# Design review: a minibinder for a Pontibacter NuiA-like protein

The target is the sugar-non-specific nuclease inhibitor NuiA-like protein from Pontibacter.

Target sequence: MDKALLQQELEKAAEGLLFMSETDAPLQFYYHETATAEPVDEELIATLAGKTAGKEVVTEDLTHFFRNMTNPHPDAGEEMLANAGKFQKLVATLQEHLTEVTVYKIQEQATKVLILGKTASGAIAGYETLVVET

Starting binder sequence: MTRLERLEVRLERYARQAAEVEAFIKANAGRLSKRERGDLYWLKAYYVNKNEDTYPEWLRVRRRVAAGIEQ

Folding the sequences together gives this model.
Amino acid sequence: MDKALLQQELEKAAEGLLFMSETDAPLQFYYHETATAEPVDEELIATLAGKTAGKEVVTEDLTHFFRNMTNPHPDAGEEMLANAGKFQKLVATLQEHLTEVTVYKIQEQATKVLILGKTASGAIAGYETLVVET
Amino acid sequence: MTRLERLEVRLERYARQAAEVEAFIKANAGRLSKRERGDLYWLKAYYVNKNEDTYPEWLRVRRRVAAGIEQ
């Protein structure tokens, strides 16, 4: 799948969704073309985050990261259940088009979150969002 | 404040926030709409999940401090 089609699919899946923390943030399409295929590791992720040297990068499993969004309480209202269905589809869309999808959290006052996997061509793609915790 | 002390403050805060949301839900169960219950259950789960995610880090750091590896 080329970048334009991937972007369309991922943006469609994220349309109207906000990742909910102490503030709400959209999930923005992220794409990084590498000059050569290389492993996605924490050193590369620190570079892609492009910021303060020495900031801790913490990883999290994709489904664990989204569990609050995808797994609402059984007594939740219809709007919350519909929102959870959309997040379930978003996670499935990531897993359909990308491999090795991992959540990378670059912790600062407002934590930058990169949800990234590999495309078939070896590029790095997924979402970027922001999490605020006090 | 040490890293261990910061984690302890966070653990206590998340637990308190979850308990406060739970208490509010229980006190107002007959008056809450489906939307309001959904939002409150989400908020409680958010704090519970933050506490659960922080606990293994606190435990690891506590062990490192006890062993003299970390301050």

All structures and binding changes described here are computational predictions, not experimental observations.

## Helix 2 and the arginine contacts

The first mutant, P56Q, is evaluated for its effect on binding to the target, and the prediction is strongly favorable. The starting binder cannot be placed on the target with any confidence, whereas the mutant takes up a defined position. The new Q56, in binder helix 2, makes no lasting contact with the target, so the benefit is probably indirect. Proline lacks the backbone NH that a helix uses for hydrogen bonding, and replacing it may let helix 2 present its other side chains in register. The P56Q mutant becomes the working design.

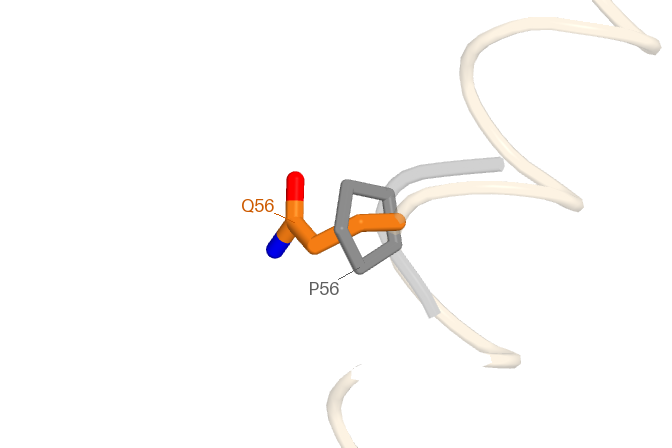
P56Q, with the old binder laid onto the new pose, the old side chain gray and the new one orange; target residues, blue in close-ups, are too distant to be drawn here. Only one of the repeated predictions is pictured each time, with dashes for its possible hydrogen bonds; the text follows the consensus of the predictions, so the two can differ.

As for R13K with R60M, the binder is predicted to end up binding far worse. In the working design, R13 on helix 1 forms a salt bridge with target E22 and a hydrogen bond to the backbone of target T134. Binder R60, on helix 2, pairs with target E56, rests against target V58 and hydrogen-bonds to target Q107. Lysine keeps the charge but not the branched guanidinium group, and methionine keeps neither. The mutant has no reliable binding mode, a loss that either mutation could cause, and both arginines stay.

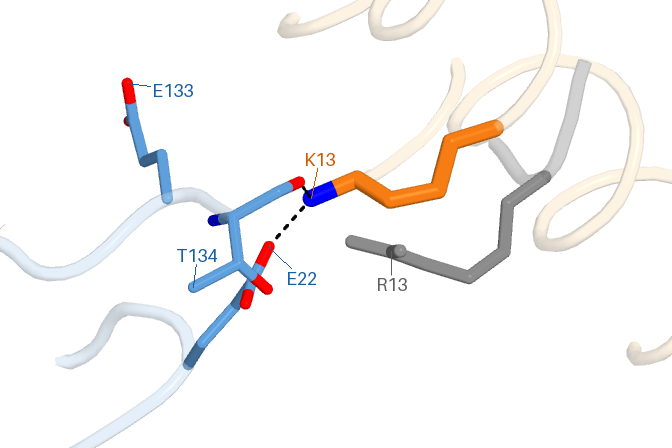
R13K, shown with target residues E22, E133 and T134.

## The target surface from N68 to M80

When it comes to W42R, modelled binding to the target gets much worse. Binder W42, on helix 2, lies against the target's M20, P72 and M80 and donates a hydrogen bond to the backbone of target N68. With arginine there, no convincing complex emerges. Arginine can also donate hydrogen bonds, but its flexible, charged side chain is probably a poor substitute for a broad ring among methionines and proline. The working design keeps W42.

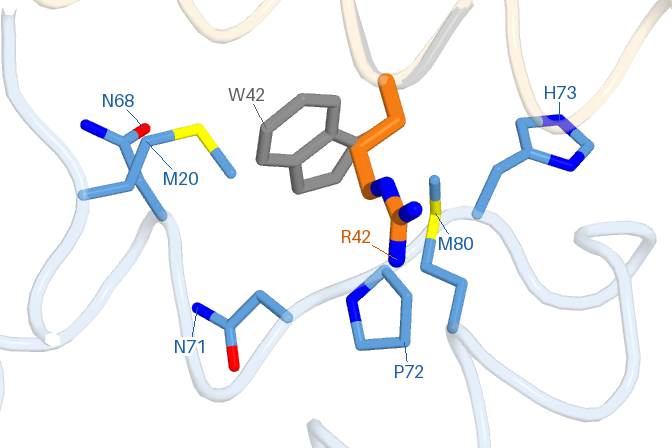
W42R, with the mutant laid onto the earlier design's pose beside target M20, N68, N71, P72, H73 and M80.

Introduced into the binder, K34E gives a predicted affinity that is severely compromised. Binder K34, on helix 2, lies alongside target D75 and forms a salt bridge with it. Glutamate would turn that attraction into repulsion, a plausible reason why the mutant has no dependable placement on the target. The mutation is dropped.

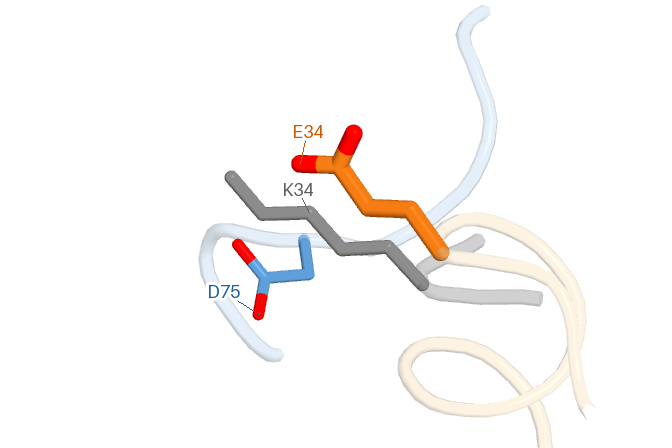
K34E, with the mutant laid onto the earlier design's pose beside target D75.

With Y46H, the computed affinity of the binder for the target falls. Binder Y46, on helix 2, rests against target N68. Histidine preserves this contact and adds a hydrogen bond to the same residue, and binder W42 also settles against it. These gains do not explain the decline, although a smaller, more polar ring may fill the site less well. Tyrosine is retained.

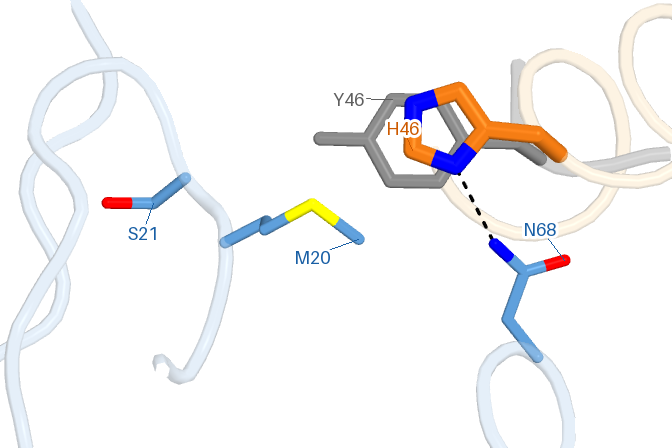
Y46H, shown with target residues M20, S21 and N68.

## Helix 1 and the target's acidic side chains

For the mutant carrying R10N and R35Q, predicted affinity falls steeply relative to the working design. Binder R10, on helix 1, lies against the target's last residues, E133 and T134, and forms a salt bridge with the glutamate. Binder R35, on helix 2, sits against target G77. Both replacements are shorter and neutral, and the binder's position becomes uncertain. Losing the salt bridge is a reasonable explanation, but the mutations cannot be judged separately, and neither is kept.

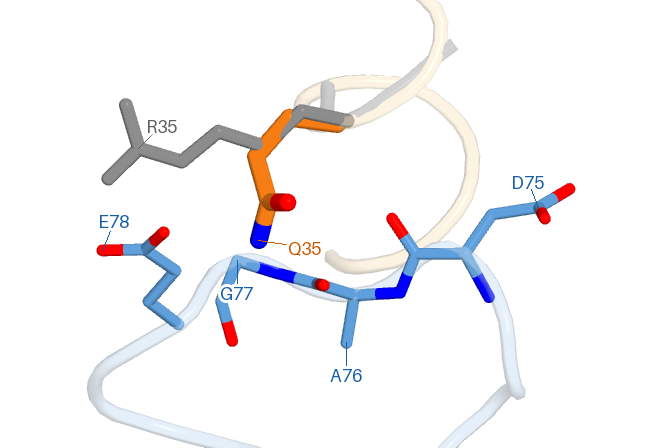
R35Q, with the mutant laid onto the earlier design's pose beside target D75, A76, G77 and E78.

Y14L and E70Q are evaluated together for their effect on binding, and the computed verdict is strongly unfavorable. Binder Y14, on helix 1, hydrogen-bonds to target E22, which a leucine side chain cannot do. Binder E70, in a loop, lies near the similarly charged target E56, so neutralizing it might be expected to ease a repulsion. Any such relief fails to preserve a well-defined complex. The missing hydroxyl is a suspect, though an unproven one, and the working design is unchanged.

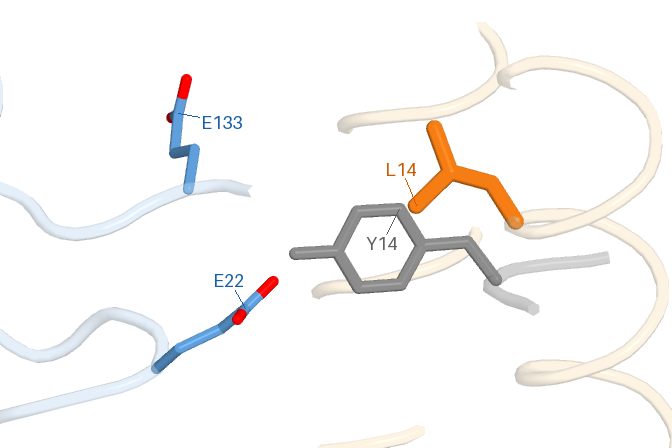
Y14L, shown with target residues E22 and E133.

As for R3L with R60H, the binder is expected to end up binding much more weakly. Binder R3 on helix 1 and R60 on helix 2 both form salt bridges with target E56, and R60 also reaches the target's V58 and Q107. Leucine is uncharged, while histidine is short and mostly neutral, so together they withdraw positive charge from around this glutamate. That may be why the mutant cannot be positioned reliably. Both mutations are discarded.

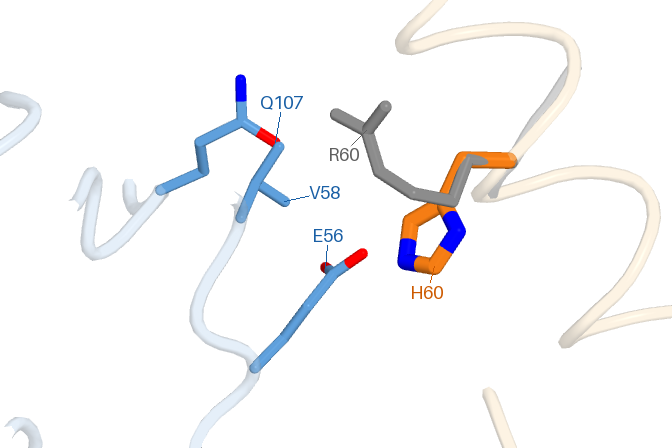
R60H, with the mutant laid onto the earlier design's pose beside target E56, V58 and Q107.

## The target's G77 loop and binder positions outside the contact surface

When it comes to D39E with K44A, both in helix 2, predicted binding gets better. Binder D39 hydrogen-bonds to the backbone of target G77 and touches target M80. Glutamate, longer by a methylene, maintains these interactions and also lies against target A76. Binder position 44 has no persistent target contact as either lysine or alanine. The added reach at 39 is the visible change, but alanine's preference for helices could contribute too. Both mutations enter the working design.

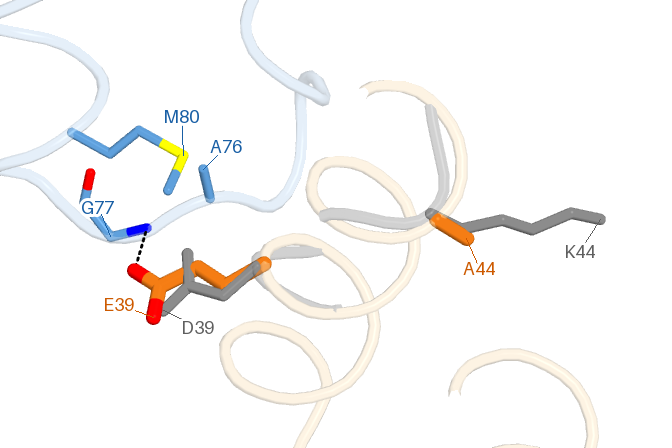
D39E and K44A, shown with target residues A76, G77 and M80.

Introduced into helix 2 of the binder, R35K and V48A give a modelled affinity that is roughly conserved. Lysine sits against target G77 just as arginine does, which suggests that either long, basic side chain can supply this contact. Binder position 48 does not steadily engage the target before or after. With no clear gain, the working design keeps R35 and V48.

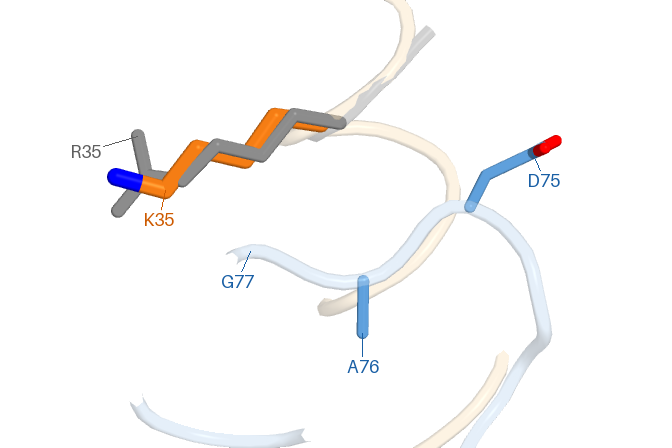
R35K, shown with target residues D75, A76 and G77.

With V9A and A45V, the predicted affinity of the binder for the target rises. Neither position 9 in helix 1 nor position 45 in helix 2 holds a stable contact with the target, in its old or new form. The difference appears at binder R10, which gains a hydrogen bond to the backbone of target T134. A small adjustment in how the helices sit could account for this, though it is unclear which mutation is responsible. Both are carried forward, joining P56Q, D39E and K44A.

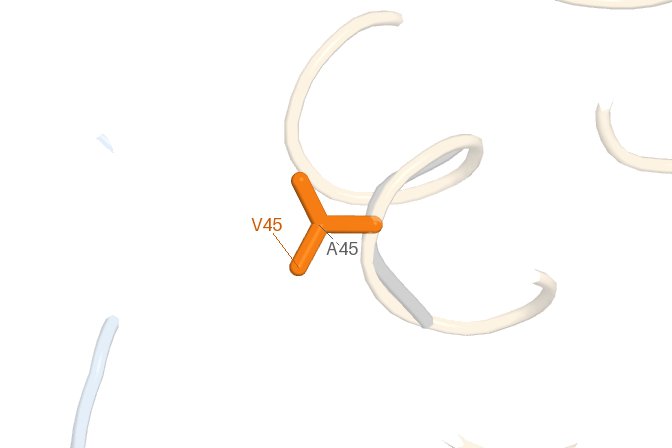
A45V, with no target residue close enough to be drawn.

## The aromatic contacts and the target's C-terminus

For the mutant combining Y46F and E57W, both in helix 2, computed affinity falls far below that of the working design. Binder Y46 now touches the target's M20 and N68, and phenylalanine keeps these contacts while adding target S21. Binder E57 lies against target Q107, near the like charge of target E133. Tryptophan removes that charge and spreads across the target's V58, K105, Q107 and E108.

Elsewhere, binder N49 gains contact with target N68, but binder R10 loses its hydrogen bond to the target's T134 backbone, and binder R60 loses its bond to target Q107. The broader packing may come at the expense of well-aligned polar interactions. Neither mutation can be blamed alone, and neither is adopted.

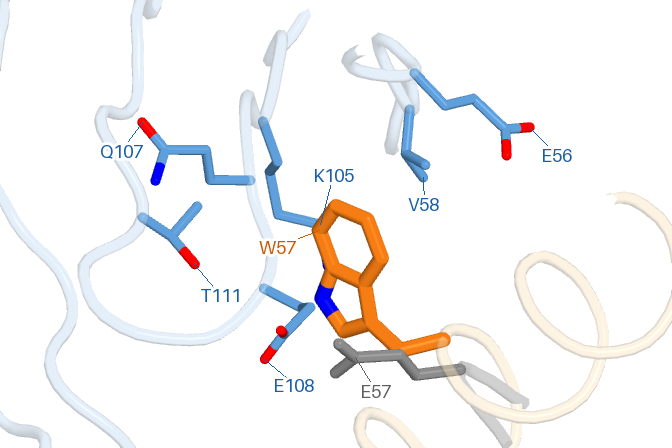
E57W, shown with target residues E56, V58, K105, Q107, E108 and T111.

R10A is evaluated on its own, and the predicted effect on binding is strongly unfavorable. In the working design, R10 hydrogen-bonds to the backbone of the target's E133 and T134, while lying along that glutamate and pairing with its charge. Alanine's methyl group can replace none of this, and no trustworthy binding mode remains. This mutant isolates position 10 and agrees with the earlier one containing R10N: the site appears to need arginine's reach, charge and hydrogen-bond donors. R10 stays.

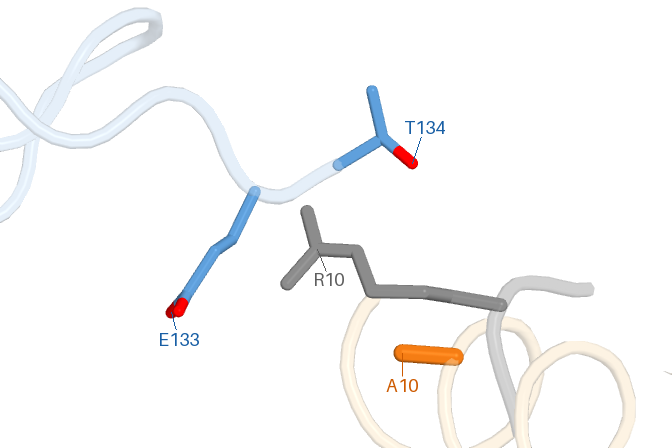
R10A, shown with target residues E133 and T134.

As for G38P with W42S, the binder ends up with far weaker predicted binding. Binder G38 only grazes the target's H73 and D75. Proline makes fuller contact with them, but risks distorting helix 2. Serine at 42 finds a hydrogen bond to the backbone of target H73, while giving up tryptophan's bond to the target's N68 backbone and its packing against target M20, N68, P72 and M80.

The changes extend along the helix. Binder K34 loses its hold on target D75 and binder Y46 separates from target M20, although binder N49 gains contact with target N68. Both the missing ring and a strained helix could contribute, and the pair is rejected.

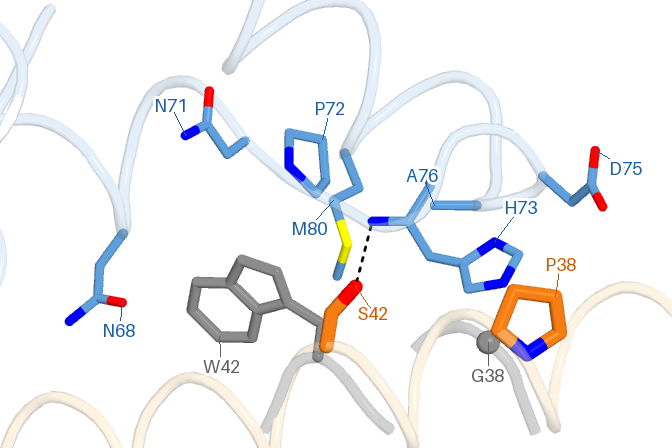
W42S and G38P, shown with target residues N68, N71, P72, H73, D75, A76 and M80.

When it comes to E39F with Y46H, computed binding gets much worse. Phenylalanine at binder position 39 still touches target M80, but loses target A76 and the hydrogen bond to the target's G77 backbone. Histidine at 46 trades packing against the target's M20 and N68 for a hydrogen bond to the latter. Binder R10 also shifts its packing from target E133 to T134 and loses its hydrogen bonds to their backbone. Y46H is unfavorable alone in an earlier working design, so the decline cannot be assigned wholly to E39F. Neither is kept.

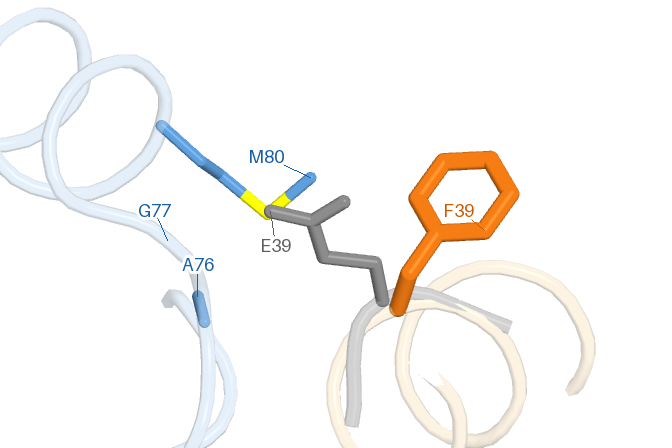
E39F, shown with target residues A76, G77 and M80.

Introduced into the binder, W42Y gives an expected affinity that is greatly reduced. Tyrosine reproduces much of what tryptophan does, bonding to the backbone of target N68 and lying against the target's N68, P72 and M80. However, it does not reach target M20. Binder Y14 also loses its hydrogen bond to target E22, while binder N49 gains contact with target N68 and binder E57 moves clear of target E133. Taken with the arginine and serine mutants, this suggests that the site favors the full size and shape of the indole ring. W42 remains in place.

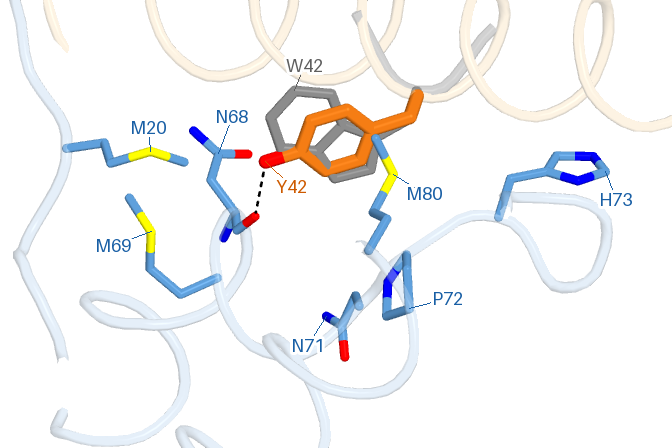
W42Y, shown with target residues M20, N68, M69, N71, P72, H73 and M80.

## Polar contacts along the helices

With R10L and K34M, the modelled affinity of the binder falls sharply. The replacements could offer nonpolar packing, but cannot reproduce the salt bridges from binder R10 to target E133 and from binder K34 to target D75, or the arginine's hydrogen bonds to the target backbone. The mutant has no settled position on the target. This fits the results for R10A and K34E, without showing how much K34M costs alone. The working design keeps both basic residues.

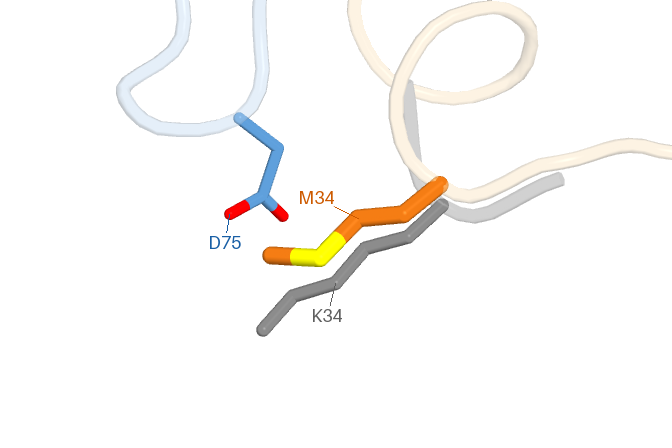
K34M, with the mutant laid onto the earlier design's pose beside target D75.

For the E39L and N49Q mutant, predicted affinity falls a long way relative to the working design. A leucine side chain cannot make binder E39's hydrogen bond to the backbone of target G77. Binder N49, on helix 2, lies against target R67, shares a backbone-mediated hydrogen bond with it, and also bonds to target N68. Glutamine has the same amide on a longer arm, which might overshoot. The mutant's placement is too uncertain to test either idea, and both mutations are set aside.

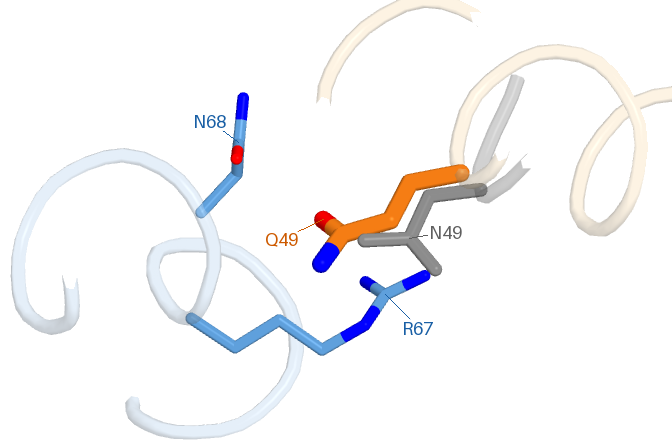
N49Q, shown with target residues R67 and N68.

E57L and R64L, both in helix 2, are evaluated for their effect on binding, and the prediction is strongly unfavorable. Leucine at binder position 57 replaces a side chain that touches target Q107 and brings a like charge near target E133. Leucine at 64 replaces an arginine that lies against target E56 and forms a salt bridge with it. No credible complex results. The lost salt bridge may outweigh any relief of repulsion, or E57 may be more useful than its charge suggests. Neither mutation is retained.

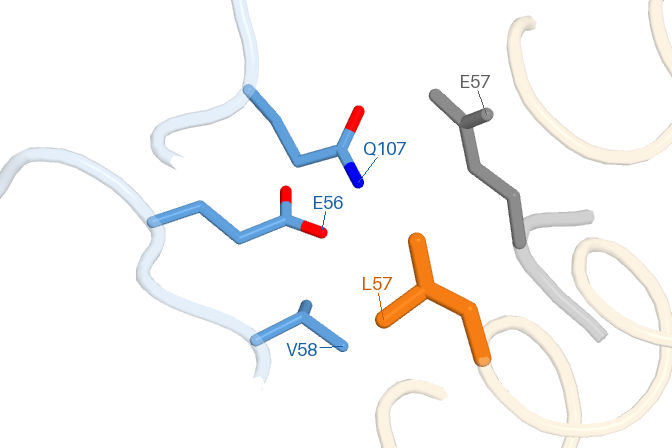
E57L, shown with target residues E56, V58 and Q107.

## The interface as a whole

The best design overall carries V9A, D39E, K44A, A45V and P56Q. It is predicted to bind far better than the starting binder, and its interface is modelled with confidence. Of the mutated residues, only E39 steadily touches the target.

Final binder sequence: MTRLERLEARLERYARQAAEVEAFIKANAGRLSKRERGELYWLAVYYVNKNEDTYQEWLRVRRRVAAGIEQ

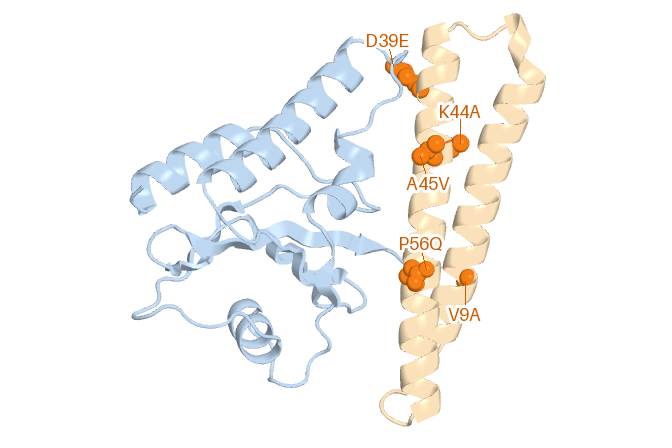
The whole final complex, with the target pale blue, the binder pale orange and the side chains that differ from the start as orange spheres.

The predictions favor a helix 2 that presents tryptophan at binder position 42 to the target's M20, N68, P72 and M80, with tyrosine beside it at 46. The preferred design also has glutamate at 39, reaching the backbone of target G77, and asparagine at 49, meeting the target's R67 and N68. Support for those two choices comes only from paired mutations.

Around this patch, the predictions favor basic side chains facing the target's acidic ones. The clearest cases are binder R10 at target E133 and T134, and binder K34 at target D75. Paired mutations also argue for keeping binder R13 and Y14 at target E22, binder R3 and R64 at target E56, and binder R60, which in the final complex meets target V58 and Q107. Binder position 35 appears to accept arginine or lysine. Binder Y41, K50 and D53 contact target H73, E133 and R67 respectively, but their importance is untested.

The predictions disfavor proline at binder position 56, smaller rings at 42 or 46, an acid facing target D75, and the tested swaps of charged contacts for hydrophobic ones. Added packing or the removal of a nearby like charge does not guarantee a gain. They lean toward preserving the tryptophan patch and its polar surroundings, while varying positions off the contact surface that may influence how the helices sit.